# Changing a minibinder against a Bacteroidota DUF4292 domain-containing protein

Target sequence: MKKLTFLLAIGSLLVAGCTTDPAADPFLITQDQVGKLHRDHTLSQLDSIYRADSLVRDTTRSQLGSASRIEVYEKGGKHLLTLSPAGDSLNLIGNIRVHDKRFTTDKNIFLGSTFGEIKEQYEIRKVITSLNNVLVLLKGTDVYITISRESLPASLRYSRDPIEAVQIPDSAPVKYLMVGWD

Starting binder: NDDDDESKKENKKEVSAVFEILKIQFPDFNEKEIERSFKMVKKHISDESSEELVRKAEEWLEEKAKEKEKKQ

Folding the sequences together gives this model.
């Protein structure tokens, strides 16, 4: 009786411990966190962190030591994240690609955001153009995004000239939402 | 050289972000091939522009894709 009551009380405290950790929002992005993942977590900790989720590891078939991506799926199959090991520290995560709109920064930026909303919350550090994307790096955060070149004005859409932030329409939707810890 | 260290950290973030975008753009290449495109281009460019780095890496990967198709 006393031991059973103690175990139930410990179980209640453990559940209350989970409730006393409500800031561990599974979809919050901060300077140190992307949902359940914290910046200092190691690759060996992922199975514990994502115990209630599904992890799919891309095994490099031809070469050992190649960085392998880890895909995180929610129970039910929703794609949450792609995790990429850090380039020079194979024990840590270097990049995170967000796939689910529930992931939101502490400034309310998410996959449903527009470039205008990003500019309201962050200063633009740099714009880098590529074949299909406009890469946008932000000041004061490890969050970065892309805009599709299809969202540019027609005169710029197929140009190889550098794109300035002022040339990106405020209505342009975020294409990729990323966090770079590397 | 503390100012150089801060500049190197920002350059590393730029290179890492470009690396991730190239992996998405060229899904048929493994990460070592994408990494090699960067190393070859960075070795010959004095970091004048991240867009020049991206353009040259894209050209290198497109040429390697043509070579892969020919050898098949």
């Amino acid at each position: 009786m006393k031991k059973l009551t103690f175990l139930l009380a410990i179980g209640s405290l453990l559940v209350a411990g989970c409730t006393t950790d409500p800031a561990a929002d599974p979809f919050l992005i901060t300077q140190d966190q992307v949902g359940k993942l914290h910046r200092d977590h190691t690759l060996s900790q992922l199975d514990s962190i994502y115990r209630a989720d599904s992890l799919v590891r891309d095994t490099t078939r031809s070469q050992l030591g190649s960085a392998s991506r880890i895909e995180v799926y929610e129970k039910g199959g929703k794609h949450l994240l792609t995790l990429s090991p850090a380039g020079d520290s194979l024990n840590l995560i270097g990049n995170i690609r967000v796939h689910d709109k529930r992931f939101t920064t502490d400034k309310n930026i998410f996959l449903g955001s527009t470039f205008g909303e990003i500019k309201e919350q962050y200063e633009i550090r740099k714009v880098i153009t590529s074949l299909n994307n406009v890469l946008v790096l932000l000041k004061g955060t490890d969050v970065y995004i892309t805009i599709s070149r299809e969202s540019l004005p027609a005169s710029l859409r197929y140009s190889r000239d550098p794109i300035e932030a002022v040339q990106i329409p405020d209505s342009a939707p975020v294409k990729y939402l990323m966090v770079g810890w590397d | 050289n503390d100012d150089d260290d801060e500049s190197k950290k920002e350059n590393k973030k730029e290179v890492s972000a470009v690396f991730e975008i190239l992996k998405i753009q060229f899904p048929d290449f493994n990460e070592k091939e994408i990494e090699r495109s960067f190393k070859m281009v960075k070795k010959h460019i004095s970091d004048e522009s991240s867009e020049e780095l991206v353009r040259k890496a894209e050209e290198w990967l497109e040429e390697k894709a043509k070579e892969k198709e020919k050898k098949q």

All structures and binding outcomes here are computer predictions, not measurements.

## Step 1: p.Gln25Glu/p.Glu31Asp/p.Glu51Gln

In the binder, Gln25 (helix 1) hydrogen-bonded to target Ser130, Glu31 (helix 2) touched target Ala67, and Glu51 (helix 3) met target Ile128, Thr129 and Pro162. The changes were predicted to stabilize the complex, and this design became the parent.

Glu25 hydrogen-bonded along target Ser130 to Asn133, Gln51 added a bond to target Thr129, and Asp31 made only glancing contact. A carboxylate suits a loop offering hydrogen-bond donors, which may explain the gain, though no change was tested alone.

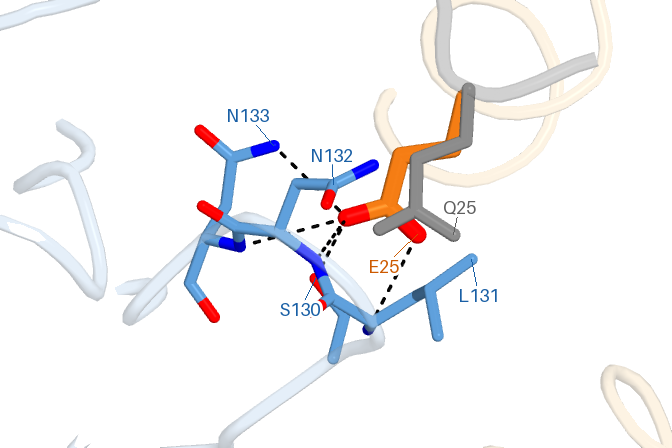
The p.Gln25Glu change beside target Ser130 to Asn133, with the old side chain gray, the new one orange and target residues blue. Each close-up shows one of several predicted models, with close polar atoms joined by dashes; only those that persist from model to model count as bonds in the text.

## Step 2: p.Glu10Phe/p.Ala17Arg/p.Glu20Asn

The binder's loop residue Glu10 formed a salt bridge with target Arg125. On helix 1, Ala17 touched target Leu135 and Tyr144, and Glu20 touched target Asn95. The trio was predicted to be tolerated, without benefit, so the parent stayed.

Phe10 lay against target Lys126 and Ile128, Arg17 paired with target Asp182, and Asn20 hydrogen-bonded to target Asn95 and Tyr144. Binder Glu25 lost backbone bonds, perhaps offsetting these additions.

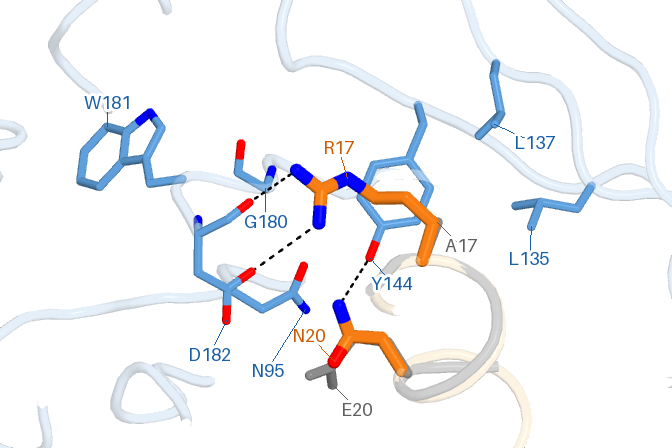
The p.Ala17Arg/p.Glu20Asn changes with target Asn95, Leu135, Tyr144 and Asp182.

## Step 3: p.Glu10Gln/p.Asn30Gln/p.Glu62Arg

Binder Glu10 paired with target Arg125, loop residue Asn30 touched target Ser66, and Glu62 (helix 3) grazed target Leu131 and Arg160. Predicted stability hardly moved, and the changes were dropped.

Gln10 kept a hydrogen bond to target Arg125, the longer Gln30 reached the target backbone around Ser62, and Arg62 stayed peripheral. New hydrogen bonds may merely have compensated for the lost salt bridge.

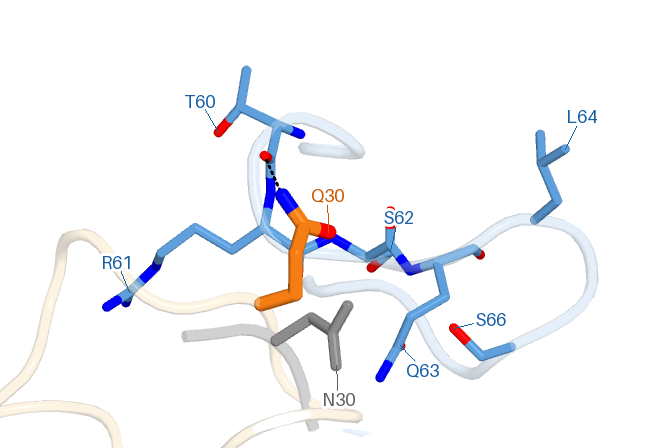
The p.Asn30Gln change beside target Thr60 to Leu64 and Ser66.

## Step 4: p.Glu20Leu/p.Glu58Thr/p.Glu62Val

Binder Glu20 touched target Asn95. On helix 3, Glu58 lay against target Ser130 and bonded to the Leu131 backbone, while Glu62 skimmed the surface. The set was predicted to be damaging and was discarded.

Leu20 extended to target Tyr144 and Met178, but Val62 lost contact and Thr58 only touched target Leu131. Threonine was probably too short to keep the backbone bond.

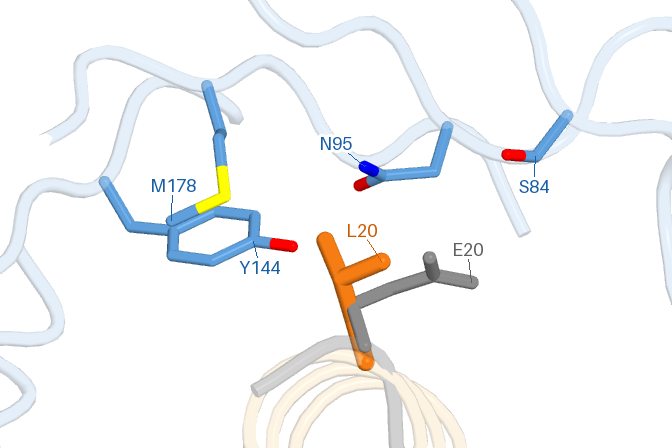
The p.Glu20Leu change with target Ser84, Asn95, Tyr144 and Met178.

## Step 5: p.Ile21Gln/p.Lys23Arg/p.Asn30Phe

On binder helix 1, Ile21 nestled against target Asn133, Leu135 and Thr146, and Lys23 sat near target Arg69. Binder Asn30 touched target Ser66. These changes were predicted to destabilize the complex, so the parent remained.

Gln21 made little contact, Arg23 still faced a like charge, and Phe30 found no partner. Losing a nonpolar side chain from the target's strands was a plausible cause.

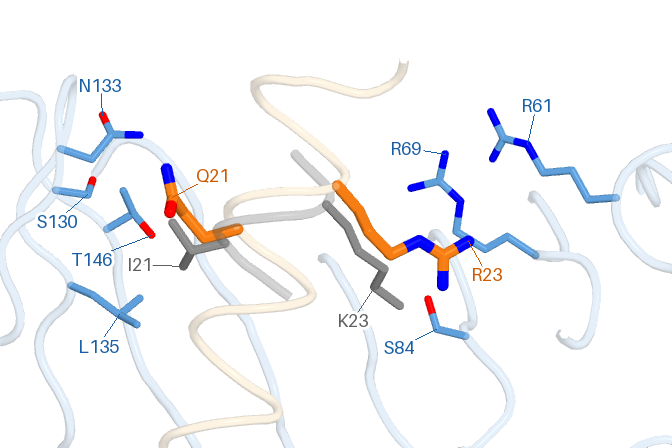
The p.Ile21Gln/p.Lys23Arg changes with target Arg69, Asn133, Leu135 and Thr146.

## Step 6: p.Glu14Asp/p.Ser16Leu/p.Glu20Gln

Along binder helix 1, Glu14 formed salt bridges with target Arg125 and Lys126, Ser16 brushed target Asp182, and Glu20 touched target Asn95. The outcome was predicted to be neutral, and nothing was kept.

Asp14 preserved the salt bridges, Leu16 leaned on target Asp182, and Gln20 stayed against target Asn95. The interface chemistry apparently changed little.

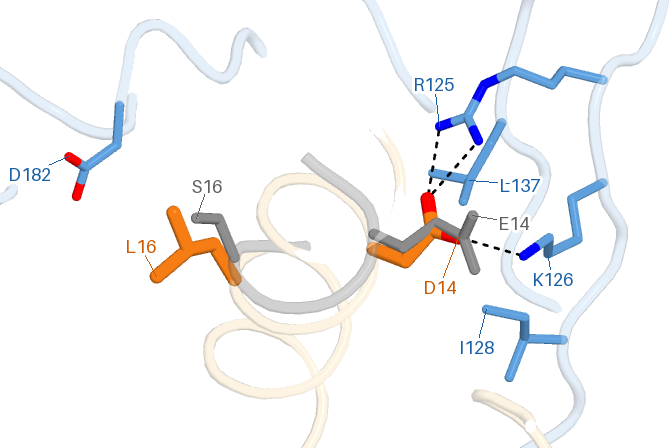
The p.Glu14Asp/p.Ser16Leu changes with target Arg125, Lys126 and Asp182.

## Step 7: p.Glu10Gln/p.Lys23Glu/p.Asn30Met

Binder Glu10, Lys23 and Asn30 lay by target Arg125, Arg69 and Ser66, respectively. Replacing them was predicted to be damaging, leaving the parent in place.

Gln10 bonded as in step 3, Glu23 paired with target Arg61, and Met30 lost contact. Binder Ala17 and Ile21 both left target Leu135, which may have outweighed the new salt bridge.

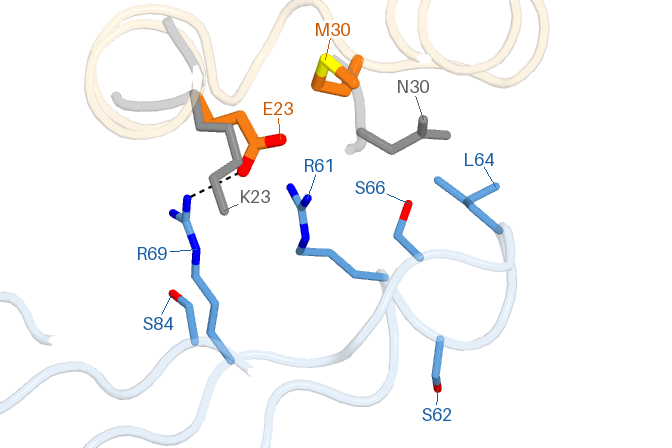
The p.Lys23Glu/p.Asn30Met changes with target Arg61, Ser66 and Arg69.

## Step 8: p.Glu20Leu/p.Asp31Tyr/p.Gln51Met

Binder Glu20 touched target Asn95, Asp31 hovered near target Arg61 and Arg69, and Gln51 hydrogen-bonded to target Thr129 and touched Pro162. The combination was predicted to destabilize the complex severely and was rejected.

Leu20 reached target Met178, Tyr31 only grazed target Arg61, and Met51 touched target Thr129 without hydrogen bonds. Losing glutamine's amide probably contributed, although Leu20 had also featured in step 4's decline.

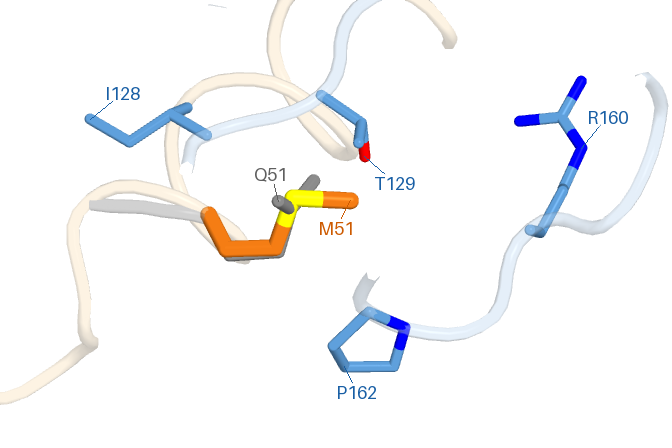
The p.Gln51Met change with target Ile128, Thr129, Arg160 and Pro162.

## Step 9: p.Glu10Asp/p.Lys13Arg/p.Ala17Ile

Binder Glu10 paired with target Arg125, Lys13 (helix 1) paired with target Asp142, and Ala17 touched target Leu135 and Tyr144. The changes were predicted to be tolerated but no better, and were not retained.

Asp10 lost its salt bridge, Arg13 kept its own and added backbone bonds, and Ile17 reached target Leu137. Binder Val18 and Ile21 lost packing, so bulk at 17 may simply have redistributed contact.

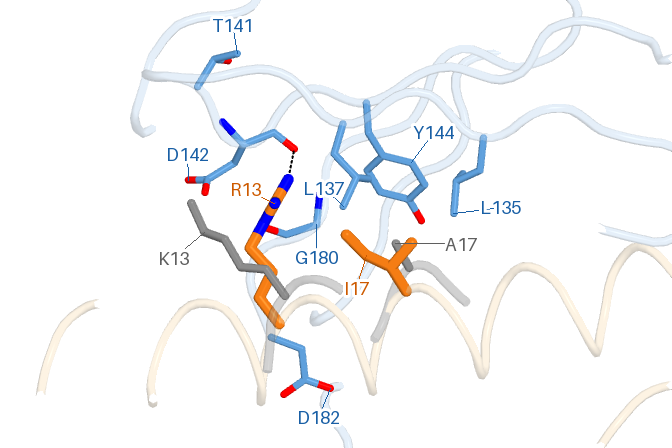
The p.Lys13Arg/p.Ala17Ile changes with target Leu135, Leu137, Asp142 and Tyr144.

## Step 10: p.Glu10Phe/p.Glu20Asn

Binder Glu10 still paired with target Arg125, and Glu20 touched target Asn95. This pair of changes was predicted to be advantageous and gave a new parent.

Phe10 covered target Lys126 and Ile128, Asn20 stayed against target Asn95, and binder Ile21 gained target Tyr144 and Met178. Better nonpolar packing may account for the gain. Step 2 differed only by Arg17, which evidently cancelled the benefit despite its salt bridge.

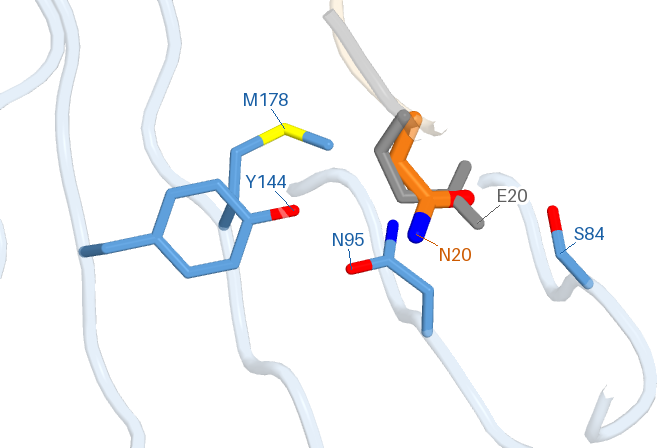
The p.Glu20Asn change with target Ser84, Asn95, Tyr144 and Met178.

## Step 11: p.Asp5Glu/p.Val18Asn/p.Gln51Asn

The binder's loop residue Asp5 touched target Arg125, Val18 (helix 1) touched target Ile128, and Gln51 met target Thr129 and Pro162. No real change in stability was predicted, and the parent stood.

The binder shifted on the target. Glu5 and Asn18 made little or no contact, but Asn51 kept the backbone bond to target Thr129 and touched Ile128, possibly compensating.

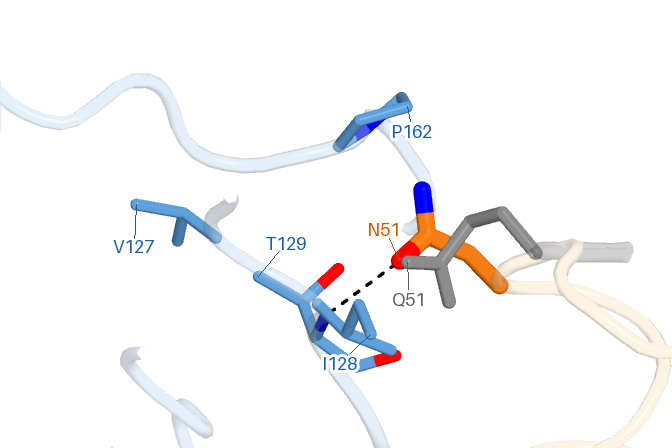
The p.Gln51Asn change with target Val127 to Thr129 and Pro162.

## Step 12: p.Asp3Phe/p.Ala17Val/p.Gln51Arg

The binder's loop residue Asp3 paired with target Arg125, Ala17 touched target Tyr144, and Gln51 bonded to the target's Thr129 backbone. The complex was predicted to be destabilized, so the changes were set aside.

Phe3 lost contact, Val17 added target Leu137, and Arg51 traded the backbone bond for a salt bridge with target Glu164. Together with steps 8 and 11, this suggested that the bond to Thr129 mattered.

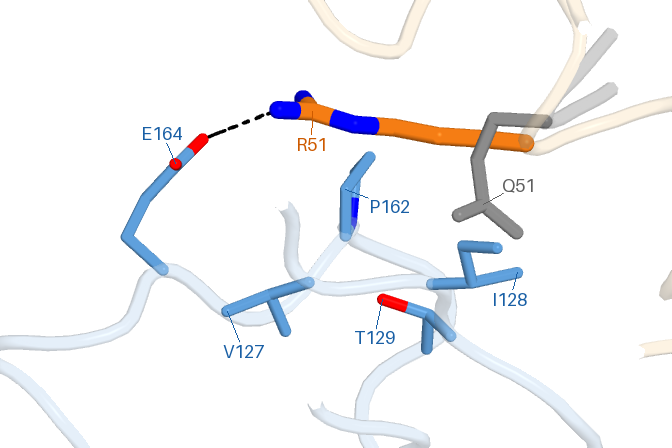
The p.Gln51Arg change with target Thr129, Pro162 and Glu164.

## Step 13: p.Asp5Pro/p.Glu35Arg/p.Val54Thr

Binder Asp5 touched target Arg125, Glu35 (helix 2) had no lasting contact, and Val54 (helix 3) brushed target Thr129. The set was predicted to stabilize the complex and was carried forward.

Pro5 made no contact, Arg35 grazed target Gly87, and Thr54 settled against target Ser130. Binder Glu25 regained bonds to that loop, while Phe10 left target Lys126 and Ile128. A closer fit around Ser130 was one possible explanation.

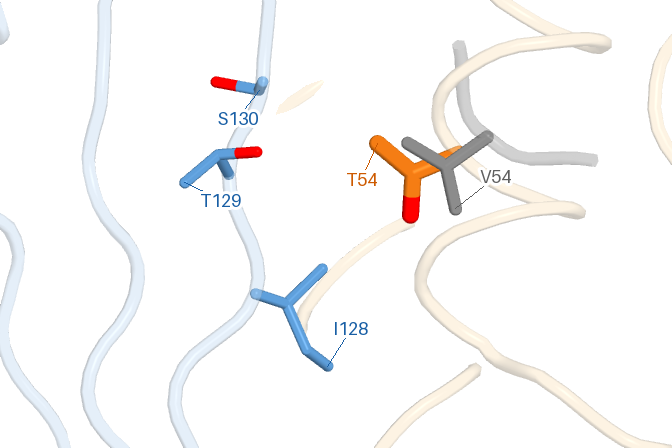
The p.Val54Thr change beside target Ile128, Thr129 and Ser130.

## Step 14: p.His44Glu

His44, on binder helix 2, had no lasting contact with the target. Its replacement was predicted to be advantageous, and the design became the parent.

Glu44 made no contact either. Elsewhere, binder Ile21 gained target Met178, and Glu25 exchanged a bond to target Ser130 for one to Asn132. The contacts did not explain the gain, which may have reflected overall charge or helix behavior.

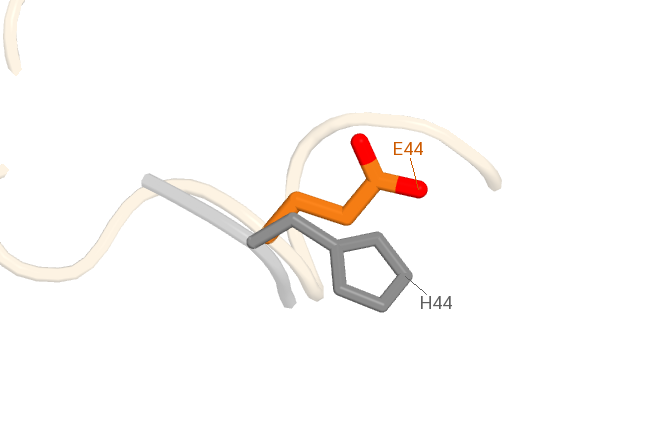
The p.His44Glu change, with no target residue close enough to be drawn.

## Step 15: p.Lys13Met/p.Val18Ser

Binder Lys13 paired with target Asp142 and bonded to the Gly180 backbone, while Val18 rested on target Ile128. Changing both was predicted to be damaging, and the parent was kept.

Met13 and Ser18 only skimmed the target. Since polar Asn18 had been tolerated in step 11, losing the charge at 13 seemed the likelier cause.

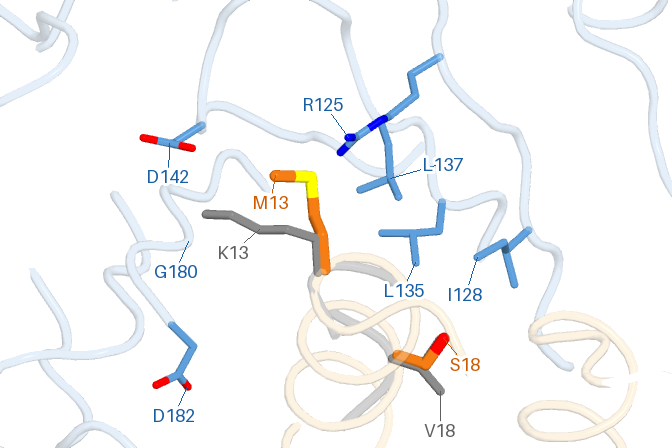
The p.Lys13Met/p.Val18Ser changes with target Ile128, Asp142 and Gly180.

## The final design and what the target wants

The best design came from step 14, combined the changes of steps 1, 10, 13 and 14, and was predicted to bind far better than the start.

Final binder: NDDDPESKKFNKKEVSAVFNILKIEFPDFNDKEIRRSFKMVKKEISDESSQELTRKAEEWLEEKAKEKEKKQ

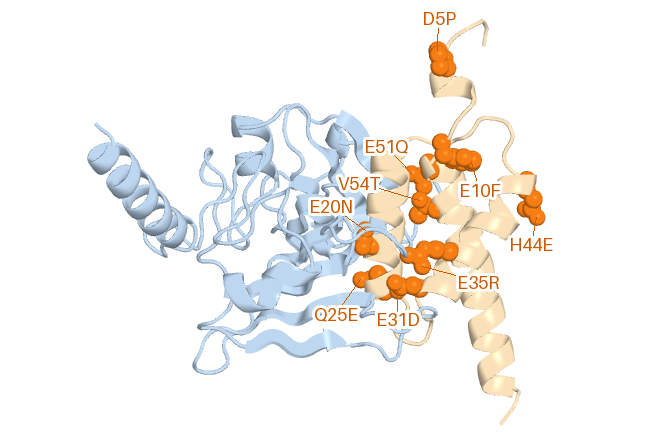
The final complex, with the target pale blue, the binder pale orange and side chains that differ from the start as orange spheres.

Most changes came in groups, so these preferences are inferences. On binder helix 1, the predictions favored nonpolar Ile21 against target Leu135, Tyr144, Thr146 and Met178, flanked by small Ala17, Val18 and Ile24. Around this patch they favored a positive residue at 13 for target Asp142, asparagine at 20 beside target Asn95, and glutamate at 25 for target Asn132, Asn133, Lys175 and Tyr176.

On binder helix 3, they favored an amide at 51 for the target's Thr129 backbone, threonine at 54 against target Ser130, and glutamate at 58 to reach the target's Leu131 backbone. Away from the interface, Glu44 was preferred to histidine.

The predictions argued against arginine at binder position 17 and, less directly, against a polar residue at 21, an uncharged one at 13, leucine at 20, large nonpolar residues at 30, methionine or arginine at 51, and a shorter side chain at 58. A new salt bridge was no reason to expect tighter binding when packing or backbone hydrogen bonds were lost with it.